# Designing a minibinder against a bacteriocin-protection protein

The target is bacteriocin-protection protein from Bacteroidota.

Target sequence: MEEGGMQTAGLQAIARAKAEGLWDFMEDVDNLVIPEDLAQALAGNQEARLFFEGINASSKRFVLRWIKLAKTAETRQSRIEKIVALSAEGKKLPGS

Starting binder sequence: PPSRSSRILEALRDFKRIIIYLKGGDADDIEDVMDLMEAIIEQLEGDDREDAQDLLDDARAAVD

The two are predicted to dock like this:
């Protein structure tokens, strides 16, 4: 019944970036757009949310890029959970 | 306001830091981030391209 195979998200992301220019790929991060899943995870922990909202733009962009580069939904969720846990402790990602 | 070139170099510096953070972990993720850096470098010229290449070289050396 199903037609057409699914292609891997990583291969499609690379092809799209090359065809459309890489600025569009990073535009949401540059504009500090908080994805819905991260926003929901932060809403569930007020201390984490307040910390994350208070860090500077460069530190926010580092986090958003790290989450965006996750190859699978499982890895993406794990990275979101790490950010919430660190933010609840008042800590940024190492190296940020 | 920061130029688009400045934003791209900031992203590349973040990608290098992400690669170093991932060292000893997800080798496929590291390779994917390096491939993205290479694709970005191909669209740069002059000093920006040289700076970008240095960042990729540093990332490769760090995980070697």
């Amino acid at each position: 019944m199903e037609e057409g195979g699914m292609q891997t998200a990583g291969l499609q992301a690379i092809a799209r970036a090359k065809a459309e220019g890489l600025w569009d790929f990073m535009e949401d991060v540059d504009n500090l757009v908080i994805p819905e899943d991260l926003a929901q995870a932060l809403a569930g922990n007020q201390e984490a949310r307040l910390f994350f909202e208070g860090i500077n733009a460069s530190s926010k962009r580092f986090v958003l890029r790290w989450i965006k580069l996750a190859k699978t939904a499982e890895t993406r969720q794990s990275r979101i959970e790490k950010i919430v846990a660190l933010s609840a402790e008042g800590k940024k990602l190492p190296g940020s | 306001p920061p130029s688009r070139s400045s934003r791209i170099l900031e992203a590349l510096r973040d990608f290098k830091r992400i690669i170093i953070y991932l060292k000893g972990g997800d080798a496929d993720d590291i390779e994917d981030v390096m491939d993205l850096m290479e694709a970005i470098i191909e669209q740069l010229e002059g000093d920006d391209r040289e700076d970008a290449q240095d960042l990729l070289d540093d990332a490769r050396a760090a995980v070697d």

Every structure and binding outcome here is predicted from a modeled interface, not measured.

1. Problem: Binder D14, in helix 1, lies against target F62 and forms a salt bridge with target R65. What does D14S do? Solution: Predicted binding is reduced, so the starting design remains the parent sequence. The variant cannot be placed reliably, but serine's lack of a charge to pair with R65 is a likely cause.

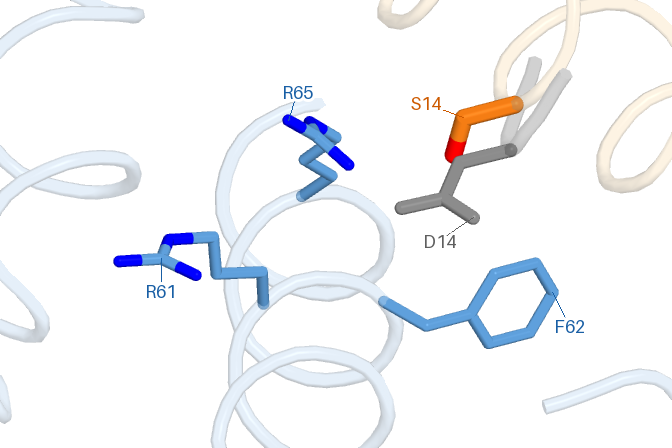
D14S near target R61, F62 and R65, with the old side chain gray, the new one orange and target residues blue. Here and below, any dashes link polar atoms that lie close in one sampled model; the discussion ignores those that don't recur across predictions.

2. Problem: Binder D28, in helix 2, only grazes target K71. Does the charge reversal D28K matter? Solution: It is predicted to be harmless, but brings no clear gain and is not kept. The lysine also just grazes K71, suggesting a peripheral position, while binder D29 gains a salt bridge to K71.

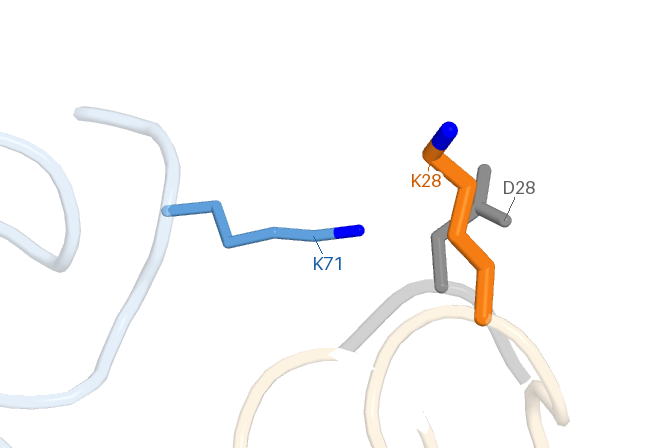
D28K beside target K71.

3. Problem: Binder R7 rests against target D30, and binder E10 brushes target S58, R61 and R65. How does R7K+E10T fare? Solution: The calculation disfavors the pair, and it is dropped. No dependable structure emerges to explain the loss or separate the two changes.

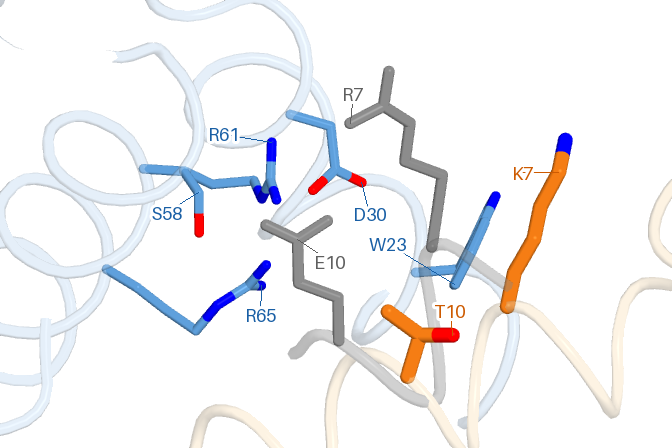
R7K+E10T with target W23, D30, S58, R61 and R65.

4. Problem: Binder R7 meets target D30, binder Y21 meets target W66 and P94, and binder L36 meets target F25. What follows from R7K+Y21K+L36F? Solution: A large predicted loss leaves the parent sequence in place. The binding geometry is uncertain; putting charged lysine against nonpolar W66 and P94 may contribute.

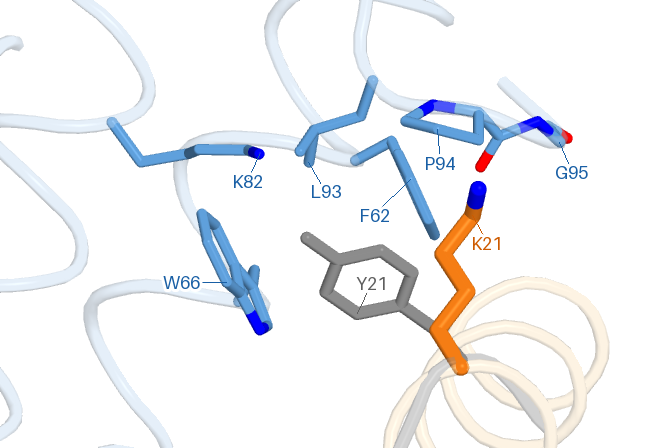
Y21K overlaid on the earlier design's pose, near target F62, W66, L93 and P94.

5. Problem: The ring of binder Y21 sits against target W66 and P94. What happens with Y21M alone? Solution: The variant is predicted to bind far more tightly and becomes the parent sequence. M21 contacts target F62, W66 and L93, so a flexible nonpolar chain probably fits this hydrophobic patch better than a rigid ring. Elsewhere, binder E10 gains a salt bridge to target R65, and binder D29 loses one to target R79.

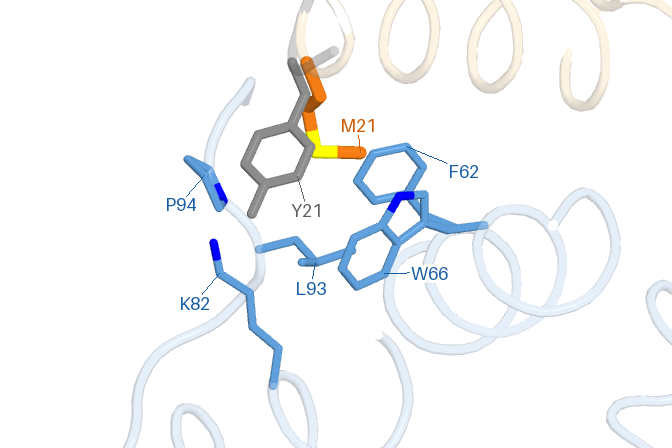
Y21M among target F62, W66, L93 and P94.

6. Problem: Binder R7 touches target D30, binder E10 pairs with target R61 and R65, and binder M21 covers the hydrophobic patch. What is the effect of R7F+E10R+M21Q? Solution: It is predicted to be very harmful and is discarded. With no reliable placement, plausible causes include repulsion between binder R10 and the target arginines, and polar glutamine on a nonpolar surface.

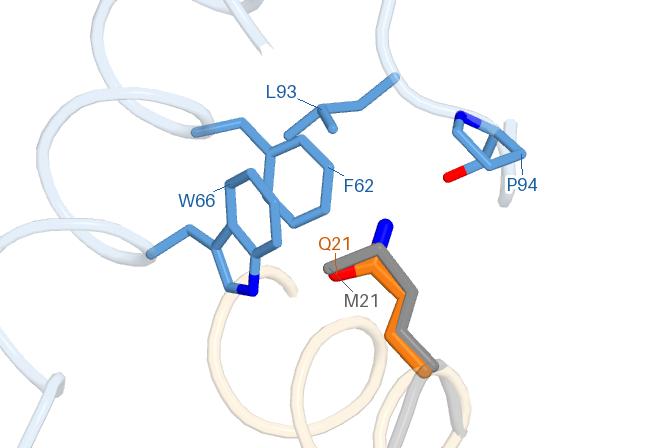
M21Q overlaid on the earlier design's pose, near target F62, W66 and L93.

7. Problem: Binder I8 contacts target L22 and W23, while binder I18 contacts target F62, R65, W66 and L69. How does I8V+I18F compare? Solution: Predicted binding is greatly reduced, and the parent sequence stands. Of those partners, V8 retains only L22, and F18 only W66 and L69. Binder F15 and V33 also lose contacts, though binder Q43 gains one. Valine may be too short, phenylalanine too bulky, or both.

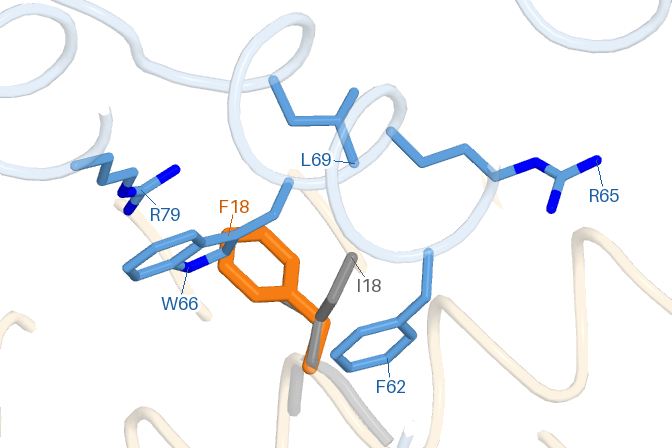
I18F with target F62, R65, W66 and L69.

8. Problem: Binder R4 leans on target W23, and binder V33 on target L69. What does R4L+V33N bring? Solution: The pair is strongly disfavored by the calculation and is not kept. L4 has no stable contact, and N33 scarcely reaches L69. Weaker packing at these nonpolar sites probably outweighs gains elsewhere, including a hydrogen bond from binder R17 to the backbone of target G95.

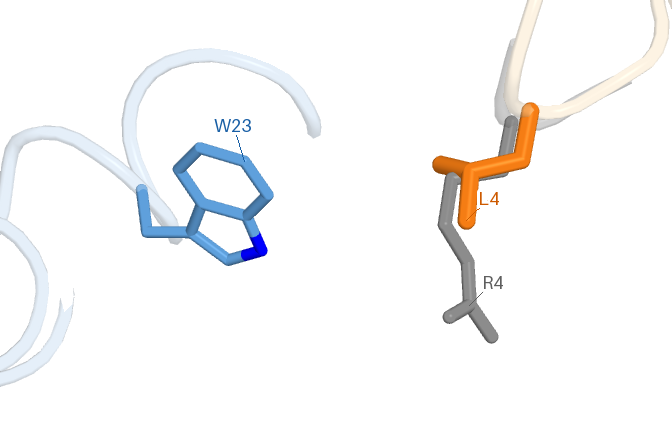
R4L beside target W23.

9. Problem: Binder R4, R7 and I40 lie against target W23, D30 and L22, respectively. What is predicted for R4E+R7V+I40V? Solution: The variant is predicted to bind far more weakly and is set aside. E4 and V40 make no lasting contact, and V7 only skims D30. All three side chains are shorter, so lost reach is a likely explanation.

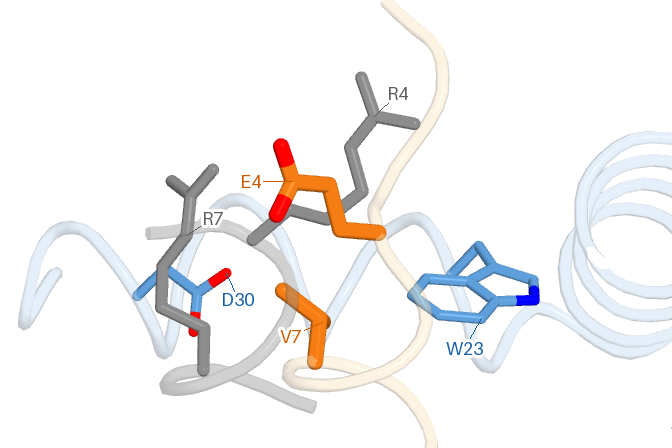
R4E+R7V near target W23 and D30.

10. Problem: Binder M21 engages target F62, W66 and L93, whereas binder M34 and Q43 have no consistent partner. How does M21A+M34E+Q43K fare? Solution: The predicted loss is large, and nothing carries forward. The model finds no trustworthy arrangement. Alanine is probably too small to cover the patch, although its effect is not isolated.

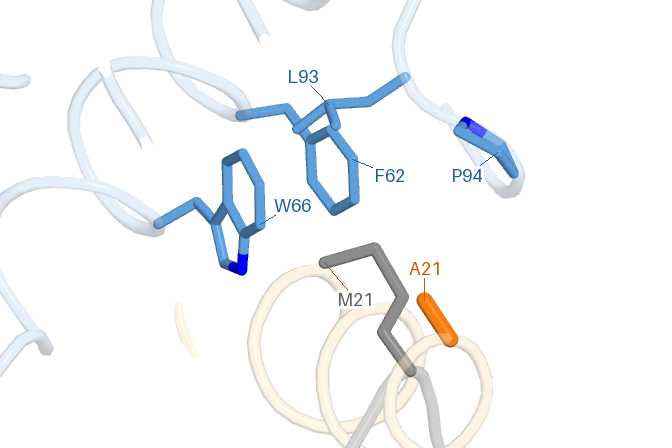
M21A with target F62, W66, L93 and P94.

11. Problem: Binder D14 and R17 both touch target F62, D14 also pairs with target R65, and binder Q43 lacks a stable contact. What comes of D14E+R17F+Q43S? Solution: The changes are predicted to be very harmful and are dropped. The complex is too uncertain to show why. Glutamate preserves the charge at position 14, so its extra length or the accompanying changes may be responsible.

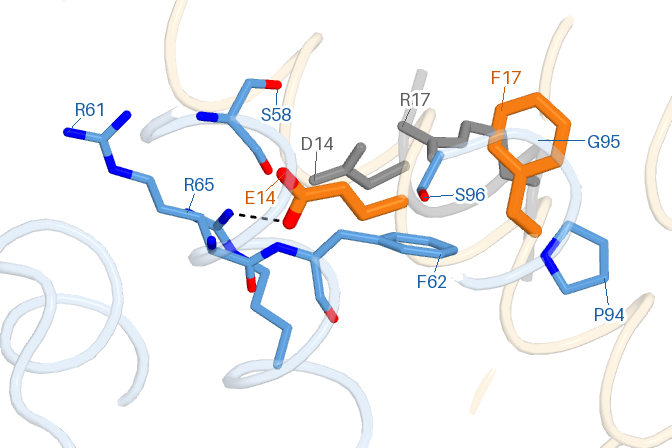
D14E+R17F near target R61, F62, R65 and G95.

12. Problem: Neither binder D26, in a loop, nor binder Q43, in helix 2, holds a steady contact with the target. Does D26N+Q43R make a difference? Solution: Predicted binding is improved, giving a new parent sequence. N26 remains unengaged, but R43 settles against target L22 and W23. Arginine's long chain and flat end can suit such surfaces, which may explain the gain, though D26N could contribute.

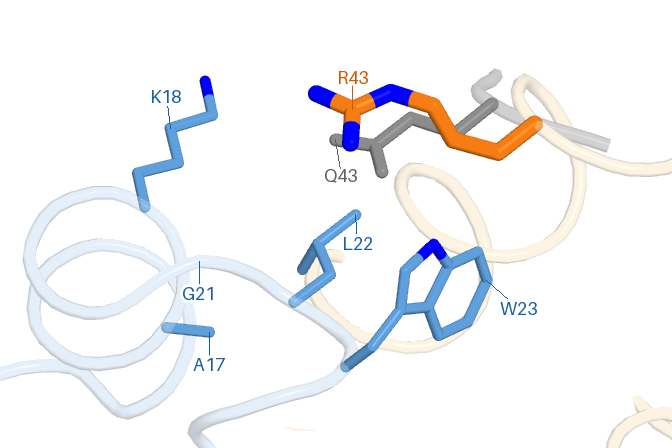
Q43R near target K18, L22 and W23.

13. Problem: Binder A11 sits against target R65, and binder R17 against target F62. What does A11S+R17M do? Solution: The calculation disfavors it, so the parent sequence stays. Both contacts persist, and S11 adds a hydrogen bond to R65. However, binder F15 loses contact with R65, and binder D29 loses its salt bridge to target K71. Contacts at the changed positions do not explain the result.

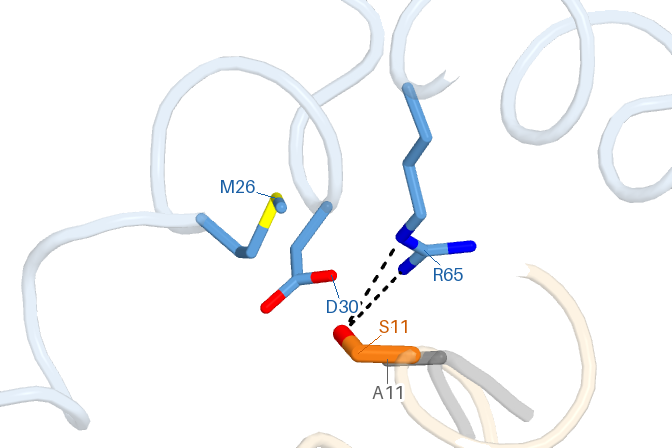
A11S with target M26, D30 and R65.

14. Problem: Binder A11 touches target R65, binder F15 contacts target M26, R65 and L69, and binder L22 grazes target R79. What follows from A11S+F15M+L22E? Solution: The set is predicted to be helpful and enters the parent sequence. S11 hydrogen-bonds to R65, while M15 only brushes M26 and L69. Binder E22 gains a hydrogen bond to target W66 and a salt bridge to R79, and binder L44 reaches target W23. The new polar links plausibly outweigh lost packing, but no single change can be credited.

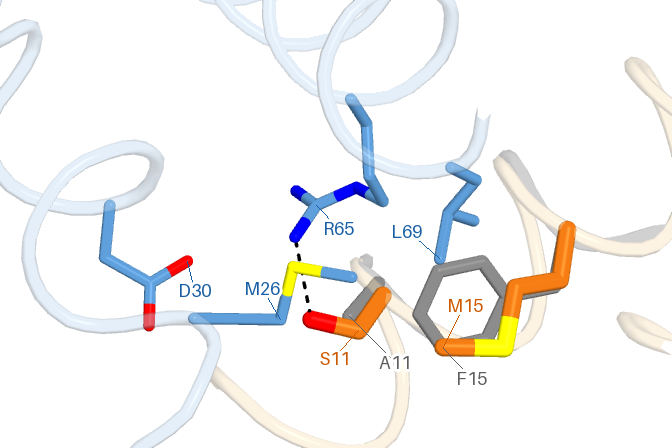
A11S+F15M near target M26, R65 and L69.

15. Problem: Binder R43 lies along target L22 and W23. How does R43Y compare? Solution: It gives a predicted loss, and arginine is retained. Tyrosine makes only glancing contact with target A19 and E20, and binder D32 loses its hold on target A13. The rigid ring apparently cannot follow arginine's path.

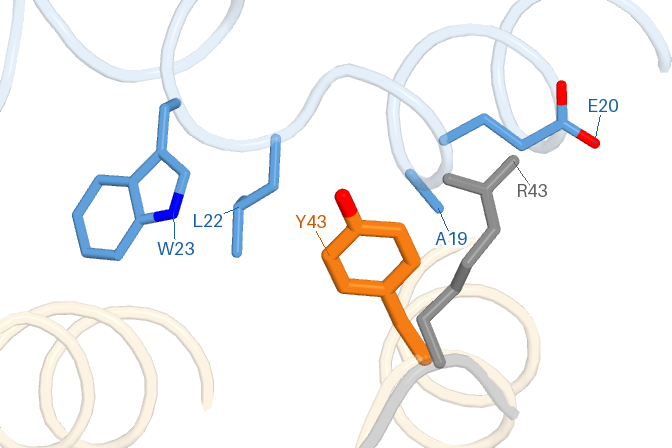
R43Y with target A19, E20, L22 and W23.

16. Problem: Binder S11 hydrogen-bonds to target R65, and binder I18 rests on target F62 and W66. What is the effect of S11E+I18A? Solution: Predicted binding is sharply reduced, and the pair is rejected. No reliable binding mode appears. Alanine may leave a gap beside the aromatic rings, and glutamate may crowd a site that accommodates small residues.

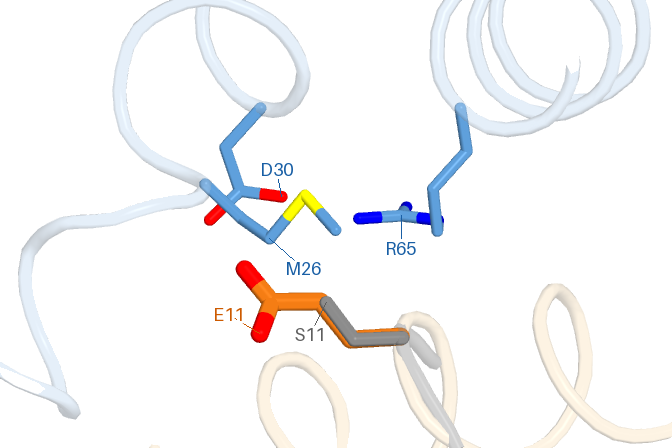
S11E overlaid on the earlier design's pose, near target M26, D30 and R65.

17. Problem: Binder E10 forms a salt bridge with target R61, and binder I40 now touches target W23. What does E10Y+I40Y bring? Solution: Predicted binding is essentially unchanged, and the parent sequence is kept. Y10 has no stable partner, while Y40 contacts target L22 and hydrogen-bonds to its backbone. Binder L36 gains packing as binder R7 and D29 lose some, so the effects may cancel.

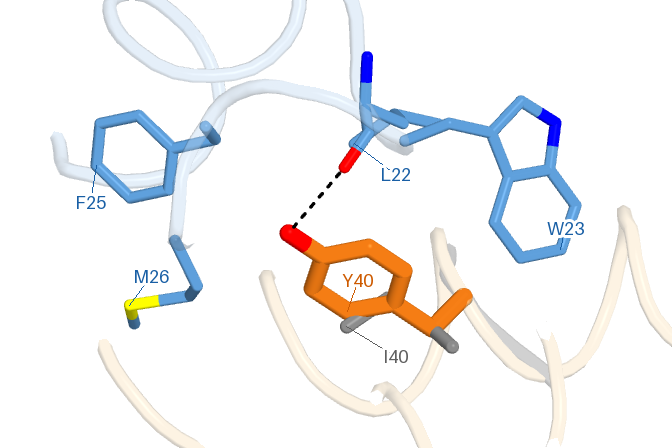
I40Y near target L22, W23, F25 and M26.

The best design comes from round 14 and carries A11S+F15M+Y21M+L22E+D26N+Q43R. It is predicted to bind far more tightly than the starting design, with a confidently modeled interface.

Final binder sequence: PPSRSSRILESLRDMKRIIIMEKGGNADDIEDVMDLMEAIIERLEGDDREDAQDLLDDARAAVD

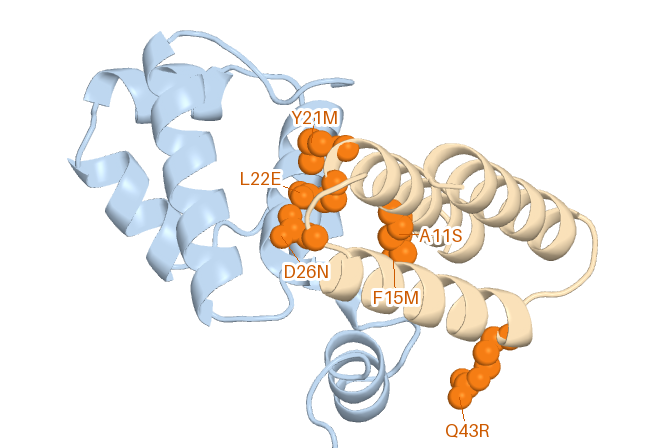
The whole final complex, with the target pale blue, the binder pale orange and side chains that differ from the start as orange spheres.

The predictions favor a binder whose helix 1 covers target F62, W66 and L93 with nonpolar side chains: isoleucine at 18 and methionine at 21, the only change that gives a predicted gain when tried alone. Around this patch, they favor acidic residues facing target arginines, with binder D14 at R65 and binder E22 and D29 at R79. Binder E10, facing target R61, appears more replaceable. A small residue at binder position 11 fits beside R65.

A second patch, target L22 and W23, is best served in the models by long or nonpolar side chains: binder R4, I8, I40, R43 and L44. Binder R4 and R7 also pair with target D24 and D30, respectively, while binder V33 covers target L69.

The predictions disfavor serine at binder position 14 and tyrosine at 43. Less certainly, because the changes come in combinations, they argue against polar or tiny residues at 21, resizing 18, shortening 8, making 33 polar, and replacing the arginines at 4, 7 and 17.